# Fitting a minibinder to a bacterial cupin

The surface this binder covers has two parts: an extended stretch near the target's C-terminus, where a binder strand pairs backbone to backbone, and a patch of strands and loops on the body of the protein. The target is a quercetin dioxygenase-like cupin family protein from Micrococcus, possibly just one domain of it.

Target sequence: MSTDPHTSPGPARPRVLADVAEHTDALADAEPGAAWRLTEDPRDLDVNLVRLPAGGRNEPFDGPGLDILVHVVAGTGTLHTADDDVPVRAGQLLWLPKHSRRGFTAGAEGLAWLTVHRRKPGLSIGTRPPEA

The starting binder, 83 residues long: GIETAIYTAYDKKGNKYTVILSFNKRTARILVTVISEKGEKLYFSYGSPDYIEPPKKFKKLKKELGKYKDIDEIIKVIIEILK

Computed backbone of the complex, before any changes:
Amino acid sequence: MSTDPHTSPGPARPRVLADVAEHTDALADAEPGAAWRLTEDPRDLDVNLVRLPAGGRNEPFDGPGLDILVHVVAGTGTLHTADDDVPVRAGQLLWLPKHSRRGFTAGAEGLAWLTVHRRKPGLSIGTRPPEA
Amino acid sequence: GIETAIYTAYDKKGNKYTVILSFNKRTARILVTVISEKGEKLYFSYGSPDYIEPPKKFKKLKKELGKYKDIDEIIKVIIEILK
Repeated sequence: MSTDPHTSPGPARPRVLADVAEHTDALADAEPGAAWRLTEDPRDLDVNLVRLPAGGRNEPFDGPGLDILVHVVAGTGTLHTADDDVPVRAGQLLWLPKHSRRGFTAGAEGLAWLTVHRRKPGLSIGTRPPEA
Repeated sequence: GIETAIYTAYDKKGNKYTVILSFNKRTARILVTVISEKGEKLYFSYGSPDYIEPPKKFKKLKKELGKYKDIDEIIKVIIEILK
């Protein structure tokens, strides 16, 4: 049997999905945004690996109606909350409660983190006005 | 604030549609509202757990939606960019 993660498996089963360290090489110069996403279908979770290059900013915003677990996988930076700025570094777990205000600024080496939350599609289409 | 752009589109029968693209900086949400001549509305709402993807997608939508007048092509572009 192949243990190569690049081999397409058959029906859904436990397997290695990715090595997140492969997405943190040259982080200081990385394209900002999601470098890897969980794409299993069906799935109960959404998981994203997000990067900011050196000095990159993720402007503070009011977050969605989801609790989000964050694992900082590489680099250093600052978590901006409604009340304060919190230094963050690789190895830490962060808790982003639903509706909380937050943003990030990456340090000199960049910042990369993994988000985990319950599945909710990013795009919603309908004939009713969306909730505020 | 909210940044807004407005576009006009048409179907193959010549019916006019108004397409309103907005970005809410406080919530990082994108909304596209497609309004028919009769006032019927279709909403495309997009959000993300980060403040990186929504500004990028908004900039791309703003640029791309100006390239088309056919409502079917505009809806394809909205879905392609926001999916």

Every structure and outcome here is a computer prediction, untested in the lab. Each candidate is built from and compared with the incumbent, the best design up to that point.

## 1. Phe44Glu

Binder Phe44, on the pairing strand, rests against target Ile125. Predicted affinity decreases sharply with glutamate, and the starting design remains the incumbent. The model cannot place this candidate reliably, probably because a charge makes a poor partner for a greasy isoleucine.

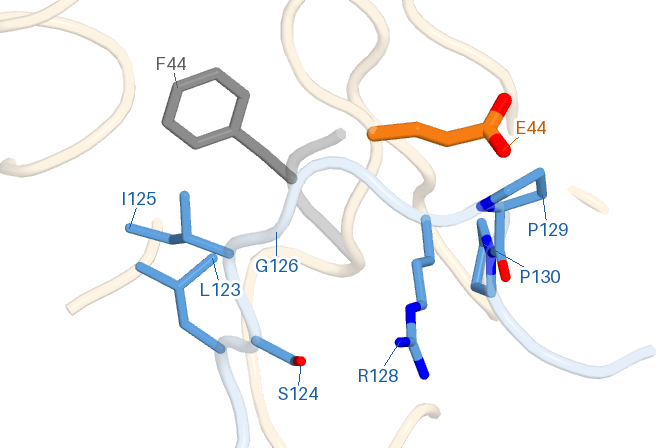
Phe44Glu overlaid on the earlier design's pose near target Leu123 and Ile125, with the old side chain gray, the new one orange and target residues blue. Throughout, dashed lines are the polar contacts of just the one model drawn; the text counts only contacts that most of the models share.

## 2. Tyr51Gly

Binder Tyr51, in a loop, lies against target Asn58, Glu59 and Phe61, and its backbone hydrogen-bonds to Asn58. The candidate is predicted to bind far better and becomes the incumbent.

Glycine keeps the hydrogen bond, while binder Tyr46 reaches target Leu123 and binder Asp50 reaches target Val50. Removing the ring may let the loop settle more comfortably.

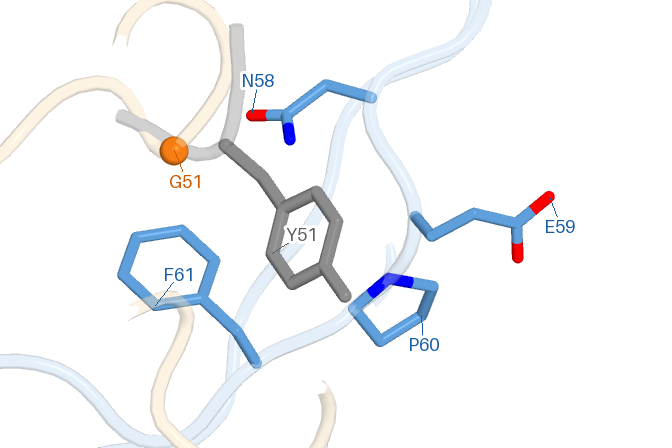
Tyr51Gly beside target Asn58, Glu59 and Phe61.

## 3. Ala28Leu + Glu53Arg

Binder Ala28 touches target Phe61. Glu53, in the binder's first helix, sits against target Ala34 and hydrogen-bonds to its backbone. The pair scores below the incumbent and is dropped.

Leucine still meets Phe61, but arginine gives up the hydrogen bond and brings positive charge next to target Arg37. Repulsion is plausible, though either change could be responsible.

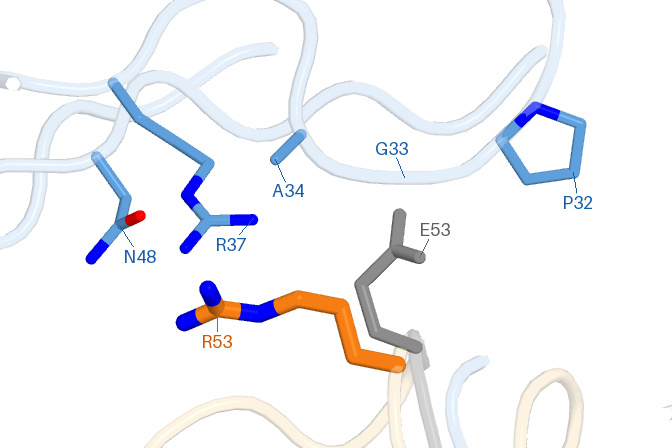
Glu53Arg near target Ala34 and Arg37.

## 4. Arg26Lys + Glu53Lys

Binder Arg26 holds target Asp62 through a salt bridge and a backbone hydrogen bond, while Glu53 engages target Ala34. These changes are computed to be strongly unfavorable and are discarded.

Lys26 preserves both links. Lys53 loses Ala34 and approaches the positive Arg37, and binder Ile52 slips off target Pro32 and Leu52. That makes position 53 the likelier cause.

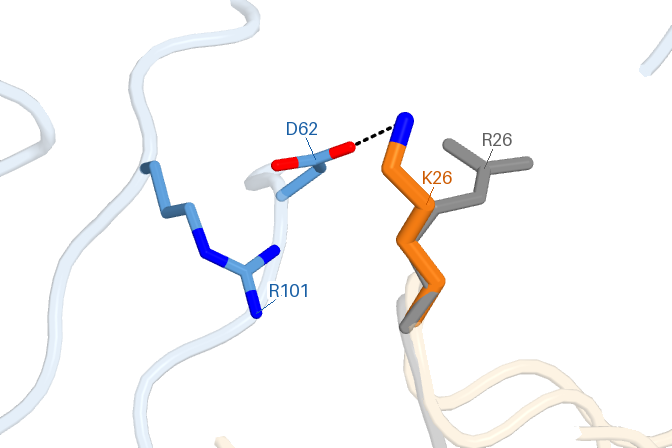
Arg26Lys with target Asp62 and Arg101.

## 5. Lys41Ser + Phe44Leu

Binder Lys41 only grazes target Gly126 and Thr127, whereas Phe44 now covers target Leu123 and Ile125. The pair is predicted to be harmless but no improvement, so the incumbent stays.

Serine is equally peripheral, and leucine keeps Ile125 while losing Leu123. Position 44 apparently does not need an aromatic ring.

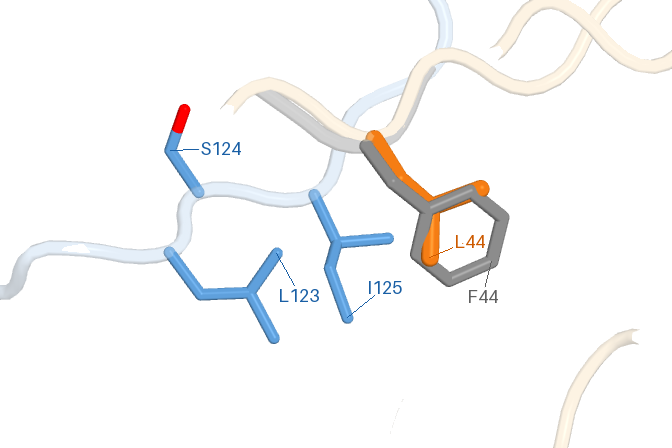
Phe44Leu alongside target Leu123 and Ile125.

## 6. Thr8Ile + Phe44Ile + Gly51Tyr

Binder Thr8 has no lasting target contact, Phe44 touches target Leu123 and Ile125, and Gly51 hydrogen-bonds to target Asn58. The candidate scores far below the incumbent and is set aside.

Ile8 stays off the interface and Ile44 retains Ile125. Tyr51 meets Asn58 and Phe61 but lacks the hydrogen bond. Since it reverses the gain of candidate 2, it is the main suspect.

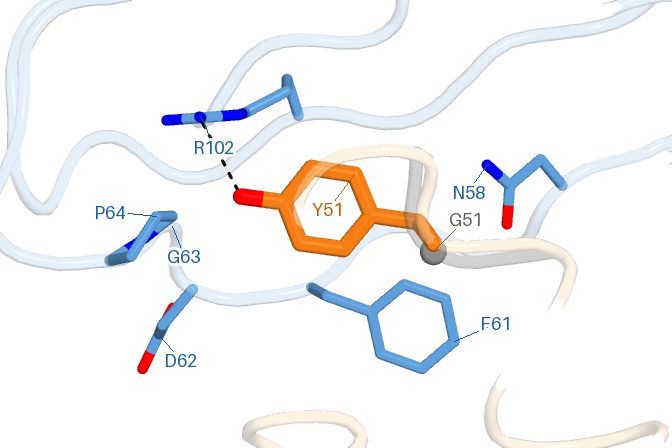
Gly51Tyr near target Asn58, Phe61 and Arg102.

## 7. Ile52Val + Lys56Ile

Binder Ile52 nestles among target Pro32, Gly33, Leu52, Asn58 and Trp113. Binder Lys56 forms a salt bridge with target Glu31 and a hydrogen bond to the Pro32 backbone. Predicted affinity increases, giving a new incumbent.

Valine trades Gly33 for target Val50, Ile56 leans on Pro32, and binder Glu53 gains a salt bridge with Arg37. The helix may sit more snugly, though the credit cannot be divided between the changes.

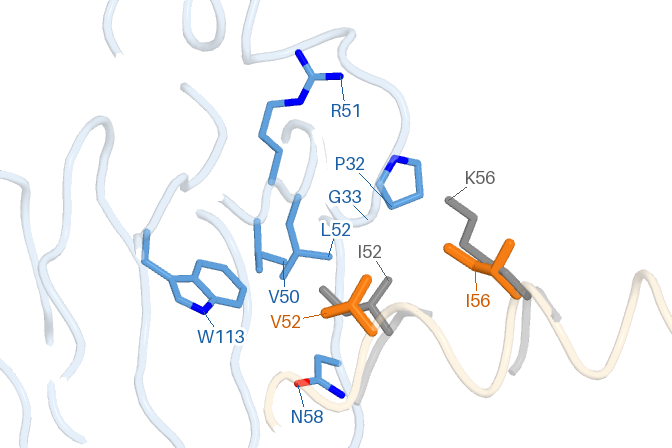
Ile52Val + Lys56Ile among target Pro32, Val50, Leu52, Asn58 and Trp113.

## 8. Tyr43Ile + Phe44Met + Gly51Gln

Binder Tyr43 pairs with the backbone of target Gly126 and lies along Thr127 through Pro130. Phe44 touches target Ile125, and Gly51 bonds to target Asn58. The trio is predicted to be very harmful and is not kept.

Methionine keeps Ile125, and glutamine even adds hydrogen bonds to target Phe61 and Arg102. Ile43, however, falls short of Pro130. That loss, or renewed bulk at 51, may outweigh the extra bonds.

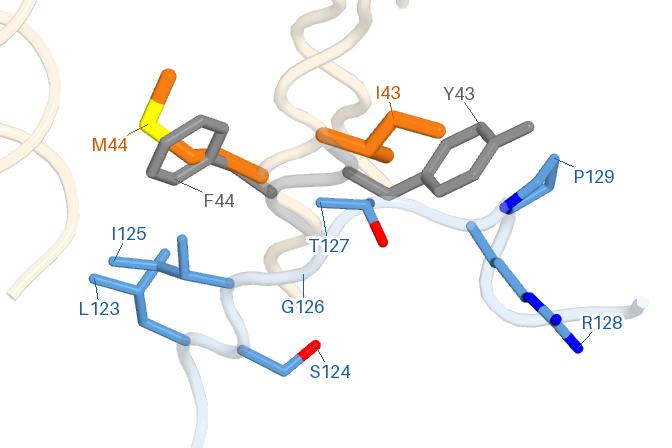
Tyr43Ile + Phe44Met along target Leu123 through Pro129.

## 9. Phe44Ile + Phe58Tyr

Binder Phe44 contacts target Ile125, while binder Phe58 lies away from the interface. Predicted affinity is essentially unchanged, and the incumbent holds.

Isoleucine maintains the Ile125 contact, and Tyr58 stays clear of the target. This suggests Phe44Ile was not the problem in candidate 6.

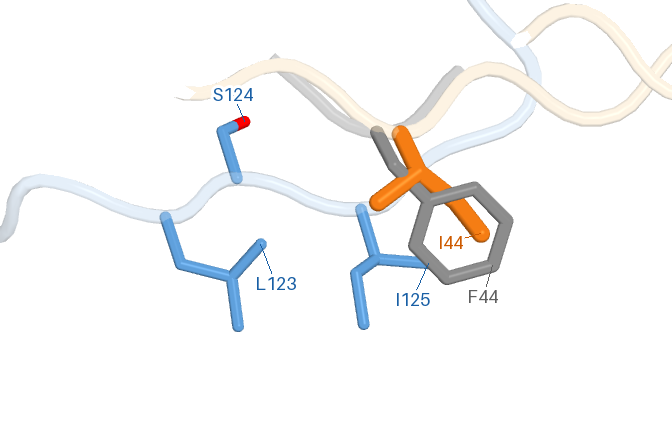
Phe44Ile next to target Leu123 and Ile125.

## 10. Thr27Val + Phe44Ile + Gly47Asp

Binder Thr27 skims target Phe61 and Asp62, Phe44 meets target Ile125, and Gly47 pairs with the backbone of target Gly122. This candidate is predicted to bind better, and all three changes carry forward.

Val27 and Ile44 contact what their predecessors did, while Asp47 adds a salt bridge to target Lys120. Binder Arg29 also gains a hydrogen bond to the target Glu131 backbone, and binder Pro49 reaches target Leu66. Any of these additions could contribute.

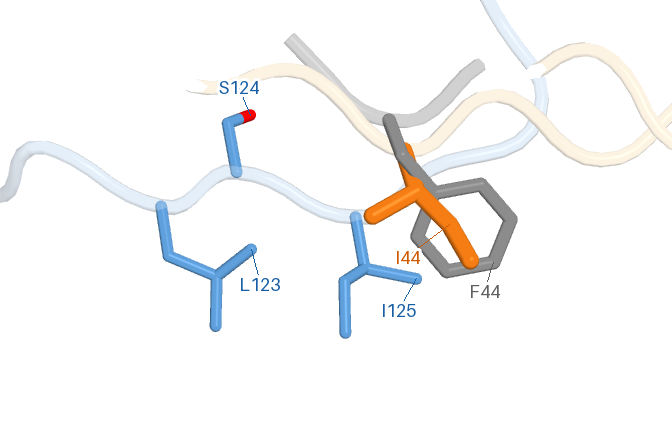
Phe44Ile with target Leu123, Ser124 and Ile125.

## 11. Ile44Lys

Binder Ile44 sits against target Ile125. Lysine is computed to be highly unfavorable and is rejected.

It shifts to Leu123, and the backbone bonds from binder Ser45 and Asp47 to target Ser124 and Gly122 disappear. Both charges have now fared badly here, suggesting that a hydrophobic contact helps hold the strands together.

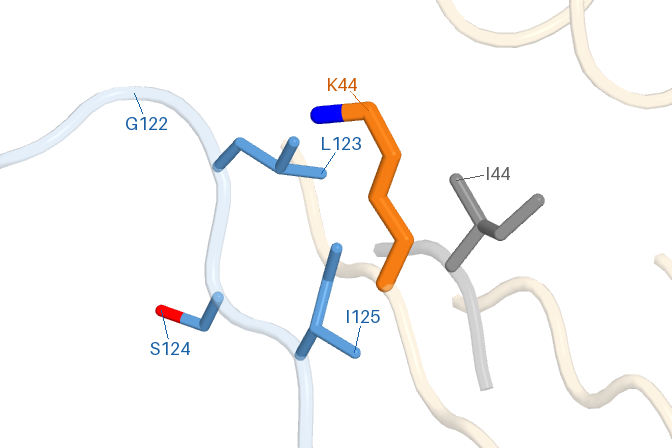
Ile44Lys beside target Gly122 through Ile125.

## 12. Ala28Ile

Binder Ala28 presents its methyl group to target Phe61. With isoleucine, predicted affinity decreases steeply, so alanine stays.

The Phe61 contact persists, and the contacts alone do not explain the drop. Space may simply be tight, which would also fit the leucine in candidate 3.

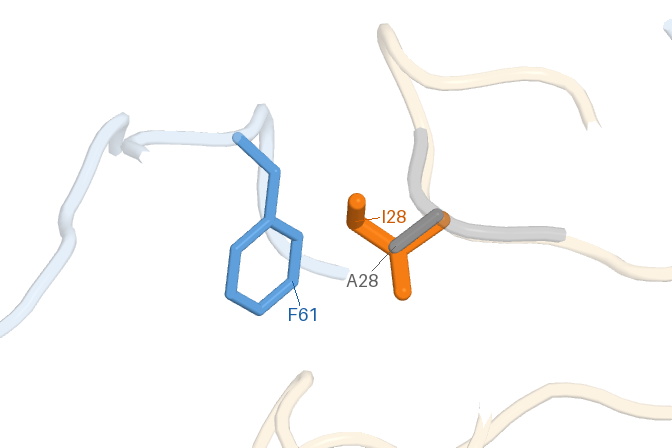
Ala28Ile facing target Phe61.

## 13. Asp47Thr + Asp50Glu

Binder Asp47 links to target Lys120 and Gly122, and binder Asp50 touches target Val50. The pair is predicted to be helpful and joins the incumbent.

Threonine keeps the Gly122 backbone bond but forfeits the salt bridge, while glutamate still meets Val50. The gain has no obvious source in these contacts, but the Lys120 bridge appears dispensable.

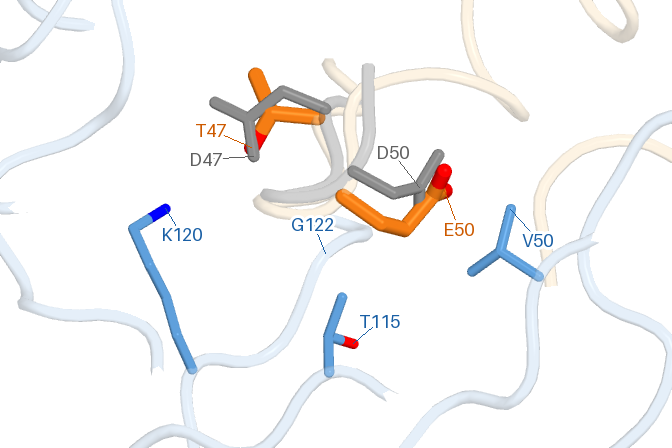
Asp47Thr + Asp50Glu with target Val50, Thr115, Lys120 and Gly122.

## 14. Ile44Tyr + Gly51Tyr

Binder Ile44 touches target Ile125, and Gly51 bonds to target Asn58. The candidate is predicted to bind much worse and goes no further.

Tyr44 retains Ile125. Tyr51 meets Phe61 but loses the Asn58 bond, and binder Val52 comes away from target Val50, Asn58 and Trp113. The ring at 51 probably displaces its neighbor, though Tyr44 may share the blame.

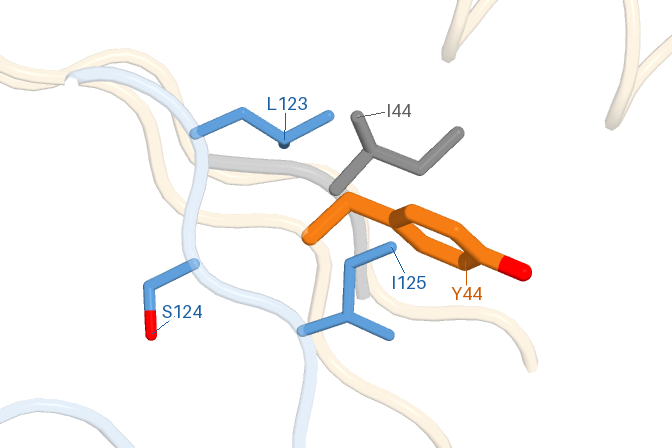
Ile44Tyr near target Leu123 and Ile125.

## 15. Tyr43Met + Pro49Ser

Binder Tyr43 spans target Thr127 through Pro130, and Pro49 tucks among target Pro64, Leu66, Ile68 and His117. The pair scores below the incumbent, which is retained.

Methionine loses Thr127 and Pro130. Serine hydrogen-bonds to His117 but leaves the nonpolar residues behind. Both changes shed close contact, which a new hydrogen bond seems unable to repay.

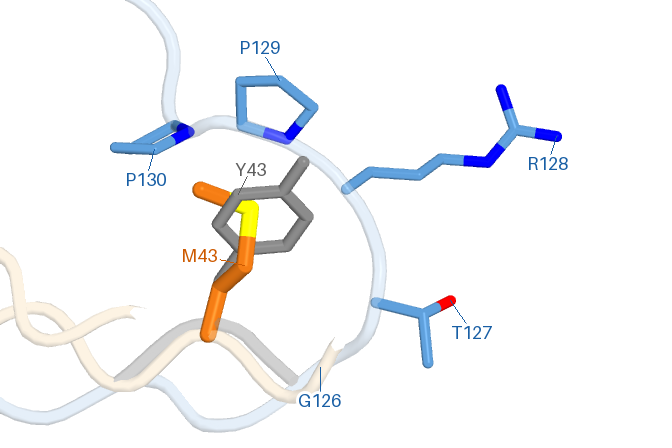
Tyr43Met along target Gly126 through Pro130.

## 16. Glu50Tyr + Ile56Trp

Binder Glu50 rests on target Val50, and Ile56 on target Pro32. Predicted affinity decreases greatly, and neither change is adopted.

Tyrosine reaches target Asn48 and Thr115 and hydrogen-bonds to Arg37 and Asn58, but tryptophan hardly meets Pro32. Binder Pro49 also loses target Leu66. The large rings may push the loop and helix out of position.

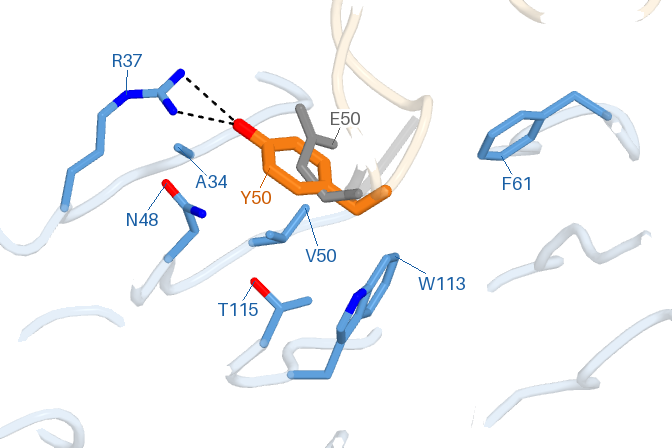
Glu50Tyr among target Arg37, Asn48, Val50 and Thr115.

## 17. Tyr43Ile + Val52Tyr

Binder Tyr43 follows the target's tail to Pro130, while Val52 fits against target Val50, Asn58 and Trp113. The combination is computed to be very unfavorable, leaving the incumbent in place.

Ile43 again misses Pro130. Tyr52 abandons Asn58 and Trp113 for hydrogen bonds to target Ala34 and Arg37, and binder Gly51 loses its Asn58 bond. Tyrosine looks too large for valine's niche, although both changes may hurt.

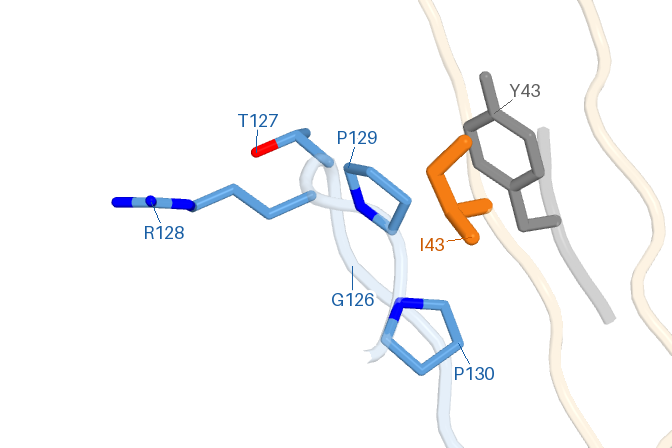
Tyr43Ile beside target Gly126 through Pro130.

## 18. Leu42Phe + Ile56Ala

Binder Leu42 presses against target Ile125, and Ile56 against target Pro32. This candidate scores well below the incumbent, by a large margin, and is discarded.

Phenylalanine leaves Ile125 and merely brushes Gly126 and Thr127, while alanine has no lasting target contact. Losing either hydrophobic contact could account for the result.

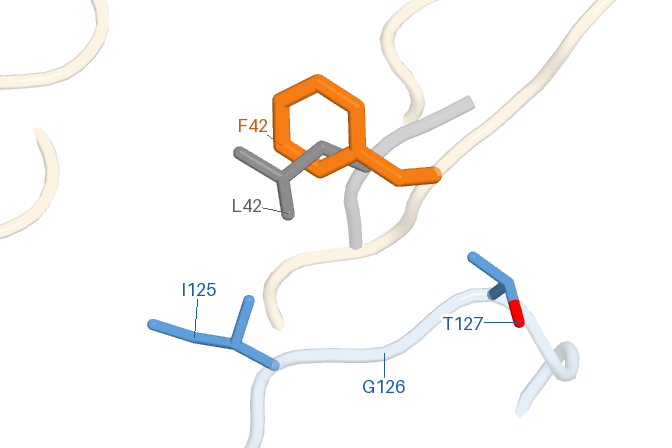
Leu42Phe near target Ile125, Gly126 and Thr127.

## What this target wants

The best design overall is candidate 13, predicted to bind far better than the start, with a confidently modelled interface. Relative to the start, it carries Thr27Val + Phe44Ile + Gly47Thr + Asp50Glu + Tyr51Gly + Ile52Val + Lys56Ile.

Its sequence: GIETAIYTAYDKKGNKYTVILSFNKRVARILVTVISEKGEKLYISYTSPEGVEPPIKFKKLKKELGKYKDIDEIIKVIIEILK

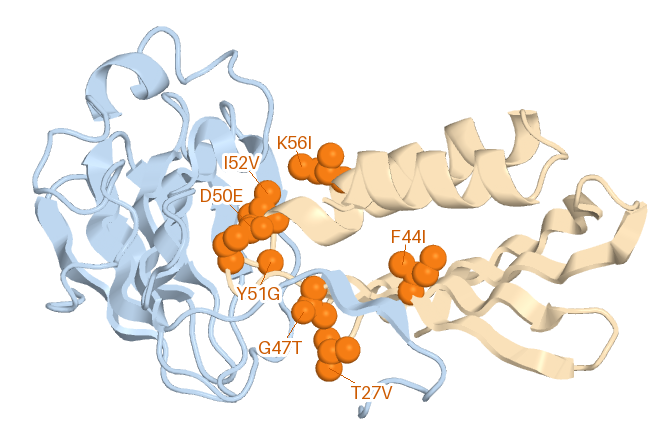
The final complex, with the target pale blue, the binder pale orange and side chains that differ from the start as orange spheres.

The predictions favor a binder strand whose positions 43, 45 and 47 pair with the backbone of target Gly126, Ser124 and Gly122. Binder Leu42 and a hydrophobic residue at 44 (Phe, Leu or Ile) cover target Ile125, while Tyr43 extends to target Pro130. Either charge at 44 is strongly disfavored.

Against the target's body, they favor compact binder side chains: Ala28 at target Phe61, Pro49 in the nonpolar patch around target Leu66, Gly51 bonded to target Asn58, Val52 by target Trp113 and Ile56 on target Pro32. Binder Arg26 complements target Asp62, and Glu53 suits the neighborhood of target Ala34 and Arg37.

The predictions argue against bulk at binder positions 28 and 51. More tentatively, because these changes came with others, they disfavor replacing Tyr43, putting large rings at 42, 50, 52 or 56, and placing positive charge at 53.